Mutating an antibody Fv against a putative quinol monooxygenase from Pseudooceanicola

Target sequence: MSGKAIVVKFSCTAEQIEEFVKTAIGHAAKVRTEEGCLRCDVLRPDDDPNSVYLYELFKSPEALKEHAAMPYMKDFGAAIQKMVESRHRVDVTLQN

Starting Fv, with each chain numbered sequentially: VH: QVQLVQSGAEVKKPGSSVKVSCKASGYTFTGYHINWVRQAPGQGLEWMGRVDPYDDDTDYAEKFKKRVTITADKSTSTAYMELSSLRSEDTAVYYCARESDTIDAFAYWGQGTLVTVSS VL: EIVLTQSPDFQSVTPKEKVTITCSANSAIFLIYWYQQKPDQSPKLWVHGANKLQSGVPSRFSGSGSGTDFTLTINSLEAEDAATYYCHHESDDYHTFGGGTKVEIK

Backbone model:
Amino acid sequence: MSGKAIVVKFSCTAEQIEEFVKTAIGHAAKVRTEEGCLRCDVLRPDDDPNSVYLYELFKSPEALKEHAAMPYMKDFGAAIQKMVESRHRVDVTLQN
Amino acid sequence: QVQLVQSGAEVKKPGSSVKVSCKASGYTFTGYHINWVRQAPGQGLEWMGRVDPYDDDTDYAEKFKKRVTITADKSTSTAYMELSSLRSEDTAVYYCARESDTIDAFAYWGQGTLVTVSS
Amino acid sequence: EIVLTQSPDFQSVTPKEKVTITCSANSAIFLIYWYQQKPDQSPKLWVHGANKLQSGVPSRFSGSGSGTDFTLTINSLEAEDAATYYCHHESDDYHTFGGGTKVEIK
């Protein structure tokens, strides 16, 4: 039984990307305090400067659901207003 | 060409169950959630829940979670929504929907299935 | 949970006039989507990210807003725009829709 993971792409404006990265790093630090969180990494593509990927790995589907209910998820949503042009989530399974 | 083709209209009695199918084609079925949205006559859209066909994980709207079961069959690329203990207010068109390849909005919709609940 | 409130519920508008539809959230959100639905048809994704039009959507449509208040505008109504418009938000792996705004030609 593999852990449950998601990859979330955020696309931002050139004006807001650096502030978004800082905000995402702070958010990821909170996510990593969750008992069910195995990883929460903030990634920048080498050739797409205005996008950020979050790689989030949880112990189980239930851990992901608990994560989604955390109060700071709402704080993150509010903080990134006016920074984000699009968001796309992909559910993934770790293969190693 | 992503397509979602749903089963035909149904007439049900109060207290029974209905199971609506959604056959997916034109993409890798296990790569995307299938969402279910209903619309009562003259009313708005109501999200009911979704399934991840890869691992059968589900999320249900609070309003429906005690009566809805959403499933997926990988071998036929078909998702199902079953609603039990039907009441007259469950008369609605039921849609399946899939997210866009690049955003979390519903870019692909089935044609809808009318379920009529009457005595 | 996020609740989206659309207004007005209904507008009857003279052709070529401006239509404004609002969608208000009960707390701050960062993205919203708009759908167009004509009678007896499935909804169509219309505007994404508040102000990005889907392919094939006429330029007379525009979206705007942030925080709790979002608008969809049709700057010169055409007959083919008569439809019901819904706003939509995805939050915490759940989806919610506004109640819809029906637009008719007067």

The site combined a target strand, spanning Glu85 to Thr93, with nearby Lys4 and Phe10 and a helical surface extending from Pro61 to Lys82. It offered many basic side chains alongside nonpolar ones. All structures and binding effects described here were computed, not measured. The starting Fv served as the first lead.

The first step combined heavy-chain Asp101Pro, Thr102Val and Asp104Asn in CDR-H3. The Asp101 backbone had hydrogen-bonded to target His88, and Thr102 had grazed target Arg87 and His88. Asp104 had formed a salt bridge with target Arg87 and hydrogen bonds with His88 and the Arg89 backbone. Computed binding fell sharply, and no reliable pose emerged. Lost charge or proline's backbone constraint could have been responsible, but the mutations were not separated.

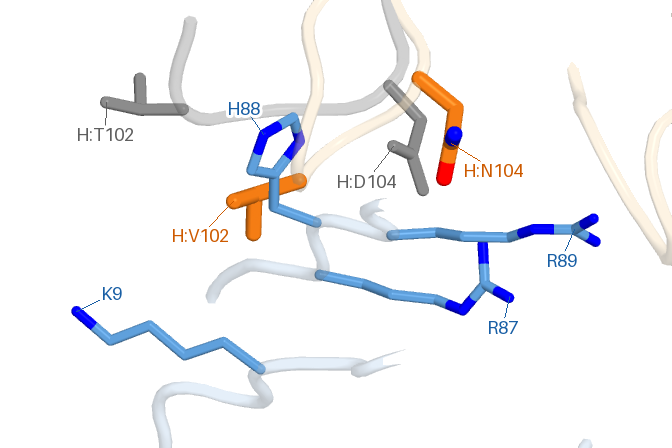
Heavy-chain Thr102Val and Asp104Asn overlaid on the earlier pose near target Arg87, His88 and Arg89, with old side chains gray, new ones orange and target residues blue. Here and below, any dashes link polar atoms that lie close in one sampled model; the text follows the consensus of the predictions, so the two can differ.

Light-chain Asp92Asn altered a CDR-L3 residue resting against target Ala68. It was predicted to diminish binding. Asparagine kept that contact, so the cost probably lay in removing negative charge near a basic surface.

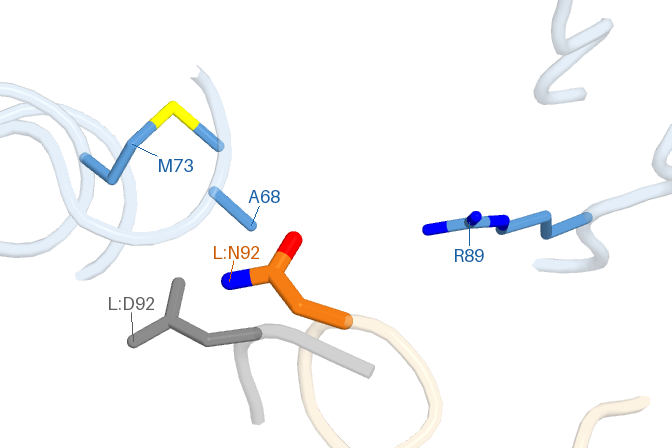
Light-chain Asp92Asn with target Ala68, Met73 and Arg89.

Heavy-chain Asp101Leu replaced the residue whose backbone bonded to target His88. Computed binding dropped steeply, leaving the Fv without a dependable placement. Leucine could in principle make the same bond, suggesting that aspartate contributed through charge or loop shape.

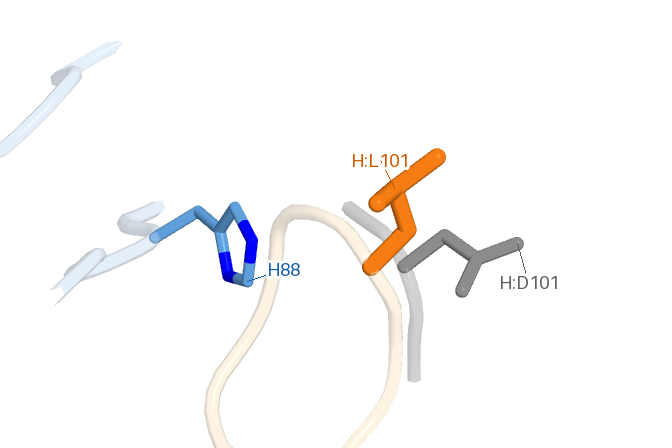
Heavy-chain Asp101Leu overlaid on the earlier pose beside target His88.

Light-chain Glu90Asn, Asp93Leu and His95Asn came next. Glu90 and Asp93 had formed salt bridges with target Arg87 and Arg89, respectively, while His95 had no steady contact. Computed binding held about level, and the lead was kept. Asn90 only brushed target Arg87, and Leu93 lay against target Ala68. Either the two bridges were worth little or new packing offset their loss.

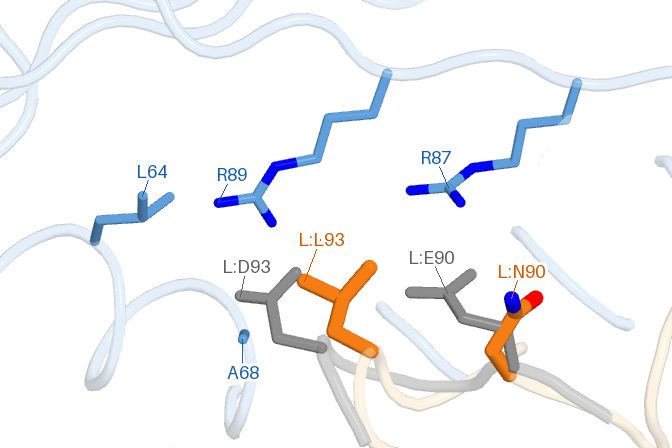
Light-chain Glu90Asn and Asp93Leu with target Ala68, Arg87 and Arg89.

The next step joined heavy-chain Asp104Ser to light-chain Leu31Val and Asp92Lys. Asp104 had gripped target Arg87 through Arg89, Leu31 had touched target Ser86 and Arg87, and Asp92 had met target Ala68. The set was predicted to diminish binding greatly, and its pose was uncertain. Removing two acids and adding a lysine plausibly suited this basic site poorly.

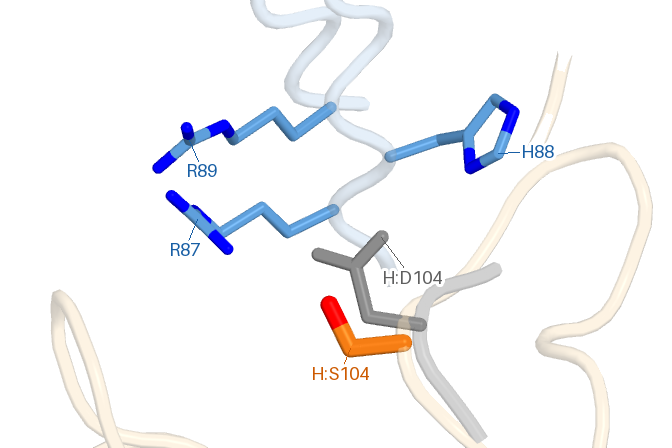
Heavy-chain Asp104Ser overlaid on the earlier pose with target Arg87, His88 and Arg89.

Heavy-chain Thr102Leu enlarged a residue in faint contact with target Arg87 and His88. Computed binding went far down, with no trustworthy pose. Such slight contacts did not explain the result, although threonine may have supported the loop's conformation.

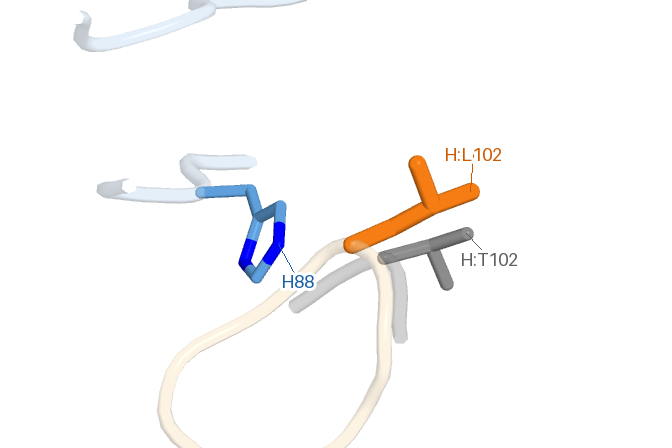
Heavy-chain Thr102Leu overlaid on the earlier pose beside target His88.

Light-chain Ala50Ser added a hydroxyl at a CDR-L2 position without steady target contact. Computed binding went up, and this variant became the current lead. Ser50 also stayed clear of the target, while light-chain Asp93 gained contact with target Ala68. Any benefit was presumably indirect.

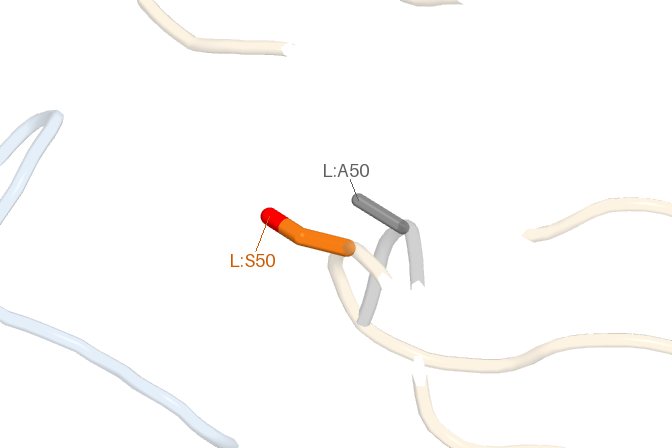
Light-chain Ala50Ser, with no target residue close enough to draw.

In CDR-H2, heavy-chain Asp52Tyr replaced an acid that paired with target Lys4 but also sat near target Asp91. The mutation was predicted to boost binding and was carried forward. Tyrosine lay against target Asp91 and hydrogen-bonded to its backbone. These contacts, with relief of charge repulsion, apparently outweighed the lost salt bridge.

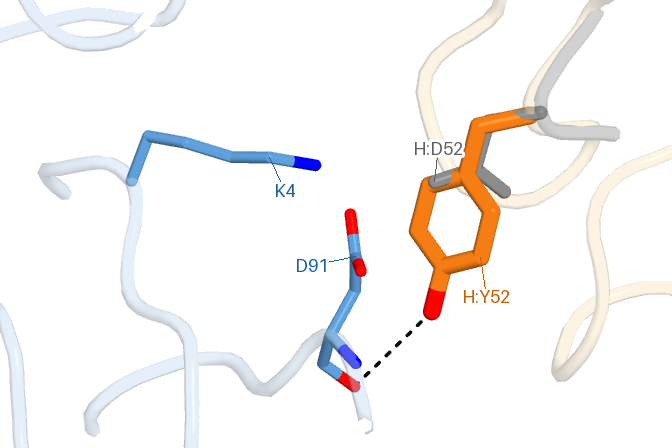
Heavy-chain Asp52Tyr with target Lys4 and Asp91.

Heavy-chain His33Tyr and Asp104Trp were then tried with light-chain Leu31Phe. His33 had skimmed target Arg89 and Asp91, Asp104 had bonded to target Arg87 and Arg89, and Leu31 had contacted target Val84, Ser86 and Arg87. A large fall in computed binding followed, and the Fv could not be placed reliably. Crowding by larger rings or loss of the acid may have contributed.

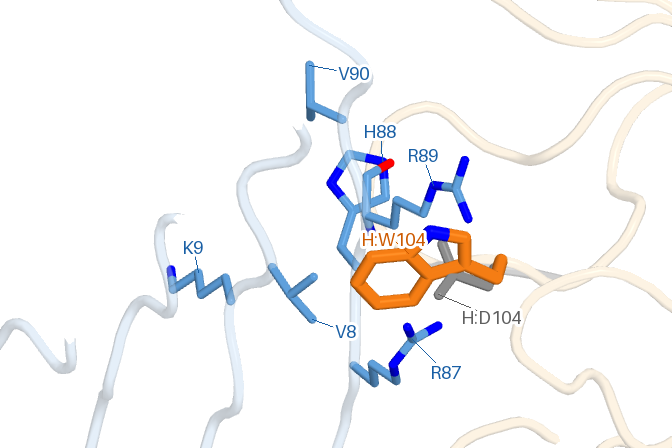
Heavy-chain Asp104Trp overlaid on the earlier pose near target Arg87, His88 and Arg89.

Another step combined heavy-chain Glu99Ile and Ile103Asn with light-chain Ser91Phe. Glu99 and Ser91 had lacked steady contacts, and Ile103 had only grazed target Ser86 through His88. Computed binding rose, so all three entered the lead. Ile99 and Asn103 touched the strand lightly, whereas Phe91 settled against target Met73 and Arg87. Added ring packing was a plausible cause, though this step did not isolate it.

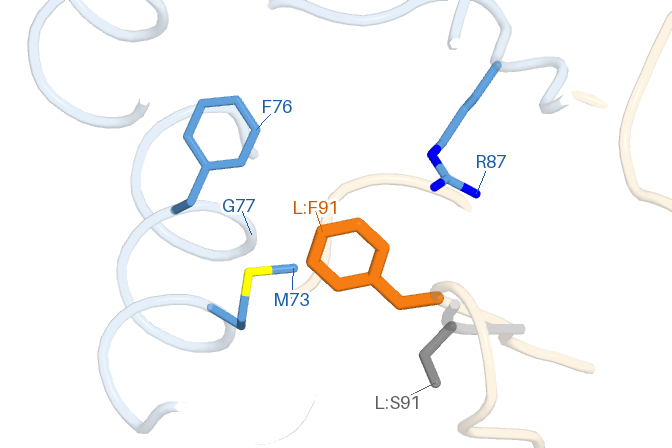
Light-chain Ser91Phe with target Met73, Phe76, Gly77 and Arg87.

Light-chain Ile29Val shortened a CDR-L1 residue at the edge of target Gly77 and Gln81. Computed binding went down. The Val29 backbone gained a hydrogen bond to target Gln81, but light-chain Ala28 and Leu31 lost their contacts with target Ala78 and Val84, respectively. The loop may have shifted at a net cost.

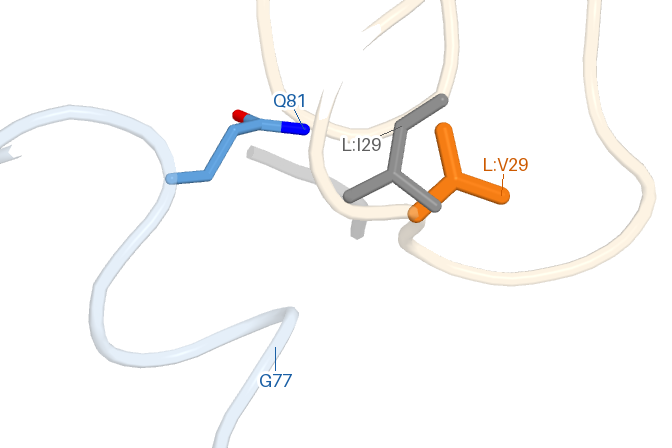
Light-chain Ile29Val with target Gly77 and Gln81.

Heavy-chain Tyr52Leu was combined with light-chain Leu31Ile and Tyr33Leu. Tyr52 had bonded to target Asp91, Leu31 had lain along target Val84 through Ser86, and Tyr33 had brushed target Arg87. Together they were predicted to diminish binding severely, and no convincing pose was found. Leucine lacks tyrosine's ring and hydroxyl, but no single mutation could be blamed.

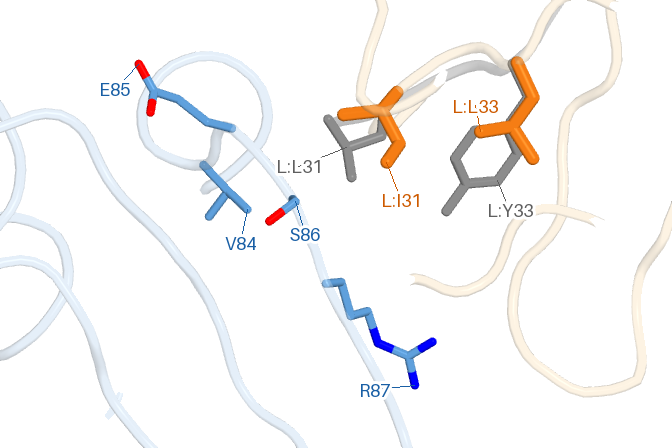
Light-chain Leu31Ile and Tyr33Leu with target Val84, Glu85, Ser86 and Arg87.

Heavy-chain Asp104Ala removed the carboxylate from a residue bonded to target Arg87, His88 and Arg89. Computed binding plunged, and the pose became unreliable. This single mutation suggested that the acid anchored CDR-H3 to the strand, consistent with the combinations containing asparagine, serine or tryptophan there.

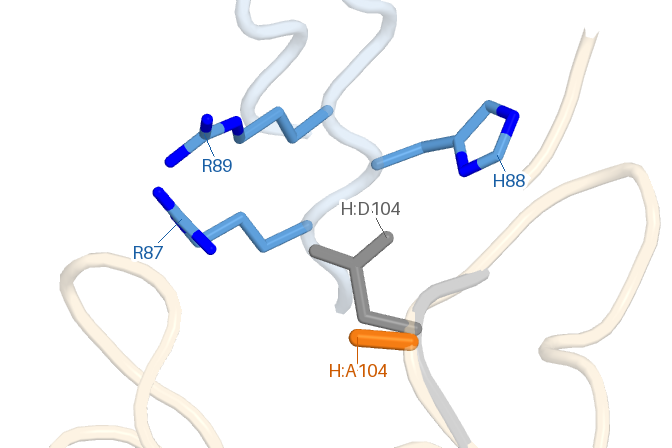
Heavy-chain Asp104Ala overlaid on the earlier pose with target Arg87, His88 and Arg89.

Light-chain Ile29Val returned alongside light-chain Glu90Tyr and His95Asp. Ile29 had grazed target Gly77 and Gln81, Glu90 had paired with target Arg87, and His95 had no steady partner. The trio was predicted to boost binding and became the current lead. The backbones of light-chain Val29 and Phe30 bonded to target Gln81, and that of heavy-chain Ser100 to target His88. Tyr90 only skimmed target Arg87 and Arg89, and Asp95 made no steady contact. Since Ile29Val alone had lowered computed binding, the gain seemed to require one or both companions.

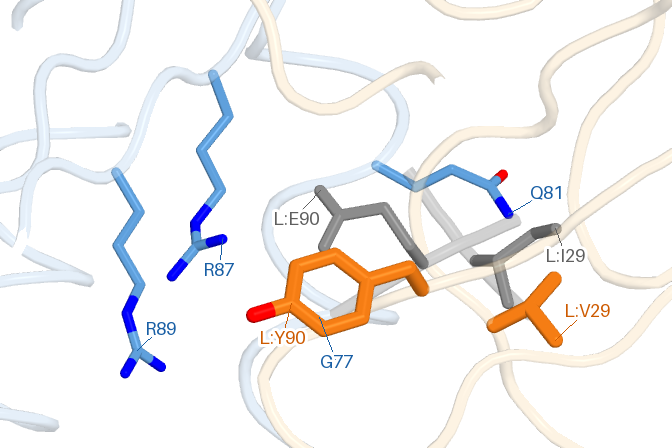
Light-chain Ile29Val and Glu90Tyr with target Gly77, Gln81, Arg87 and Arg89.

Heavy-chain Ser100His changed a residue whose backbone bonded to target His88. Computed binding was essentially unchanged, and serine was retained. Histidine kept only a faint contact, implying that this bond contributed little.

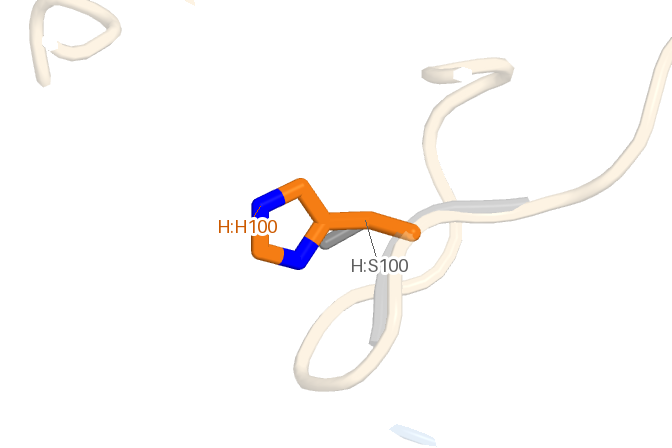
Heavy-chain Ser100His, with no target residue close enough to draw.

Light-chain Phe91Ser removed a ring now seated against target Met73, Phe76, Gly77 and Arg87. Computed binding declined. Serine made no steady contact, and the backbone bonds from light-chain Val29 and Phe30 to target Gln81 disappeared. This reversal supported a role for the ring in covering the nonpolar patch.

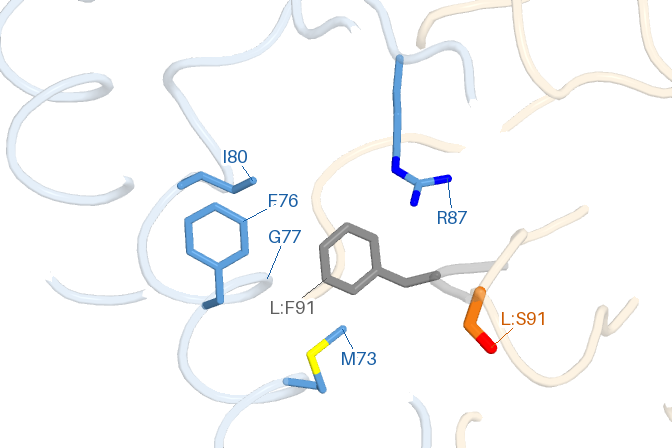
Light-chain Phe91Ser with target Met73, Phe76, Gly77 and Arg87.

Light-chain Phe30Tyr added a hydroxyl to a ring nestled among target Phe10, Gly77, Ile80, Val84 and Arg87. It was predicted to diminish binding. Tyrosine kept those contacts and hydrogen-bonded to target Arg87, but the backbone bonds from light-chain positions 29 and 30 to target Gln81 were lost. Accommodating the hydroxyl may have displaced the loop.

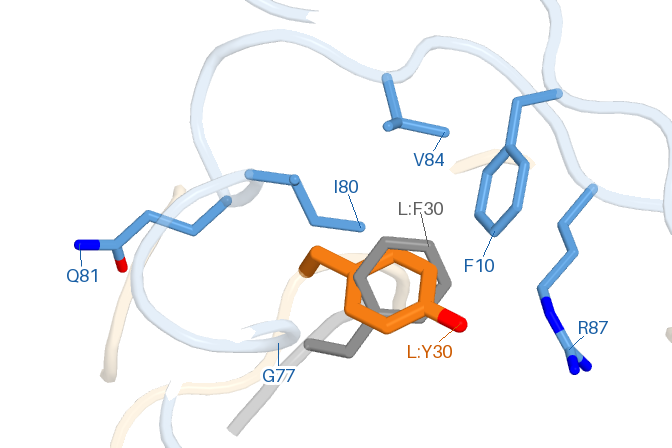
Light-chain Phe30Tyr with target Phe10, Ile80, Gln81, Val84 and Arg87.

Light-chain Phe30Leu put an aliphatic side chain in place of the same ring. Computed binding went down. Leucine still met target Ile80, Val84 and Arg87 but lost Phe10, Gly77 and the backbone bond to Gln81, probably because it filled the pocket less completely.

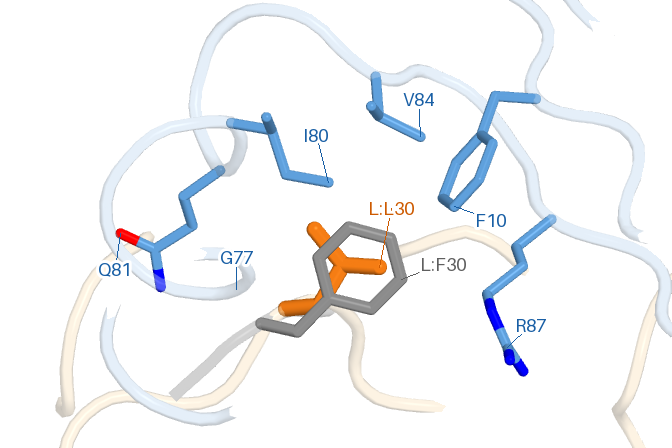
Light-chain Phe30Leu with target Phe10, Gly77, Ile80, Val84 and Arg87.

The best design carried heavy-chain Asp52Tyr, Glu99Ile and Ile103Asn, and light-chain Ile29Val, Ala50Ser, Glu90Tyr, Ser91Phe and His95Asp. Its computed binding was far above that of the starting Fv, and its interface was modelled with confidence.

Final sequence: VH: QVQLVQSGAEVKKPGSSVKVSCKASGYTFTGYHINWVRQAPGQGLEWMGRVYPYDDDTDYAEKFKKRVTITADKSTSTAYMELSSLRSEDTAVYYCARISDTNDAFAYWGQGTLVTVSS VL: EIVLTQSPDFQSVTPKEKVTITCSANSAVFLIYWYQQKPDQSPKLWVHGSNKLQSGVPSRFSGSGSGTDFTLTINSLEAEDAATYYCHHYFDDYDTFGGGTKVEIK

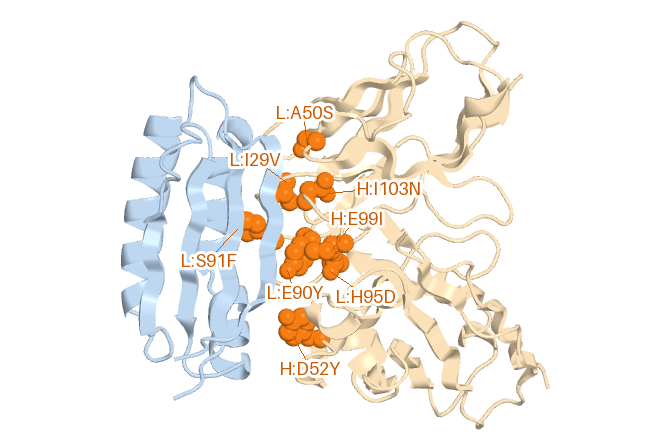
The final complex, with the target pale blue, the Fv pale orange and side chains differing from the start as orange spheres.

Overall, the predictions favored an acidic anchor on the target's Arg87 to Arg89 segment, supplied by heavy-chain Asp104 with Asp101 and Thr102 left intact. They also favored aspartate at light-chain 92, which ended up forming salt bridges with both target arginines. Phenylalanine suited light-chain 30, in the pocket by target Phe10 and Ile80, and light-chain 91, over target Met73 and Phe76. Beside target Asp91, tyrosine was preferred to an acid at heavy-chain 52. Heavy-chain Asp55 and Asp57 and light-chain Lys52 paired with target Lys4, Lys65 and Glu85, respectively, but were never varied. The predictions argued against removing the anchoring acids, placing leucine at heavy-chain 101 or 102, shrinking either phenylalanine, or adding a hydroxyl at light-chain 30.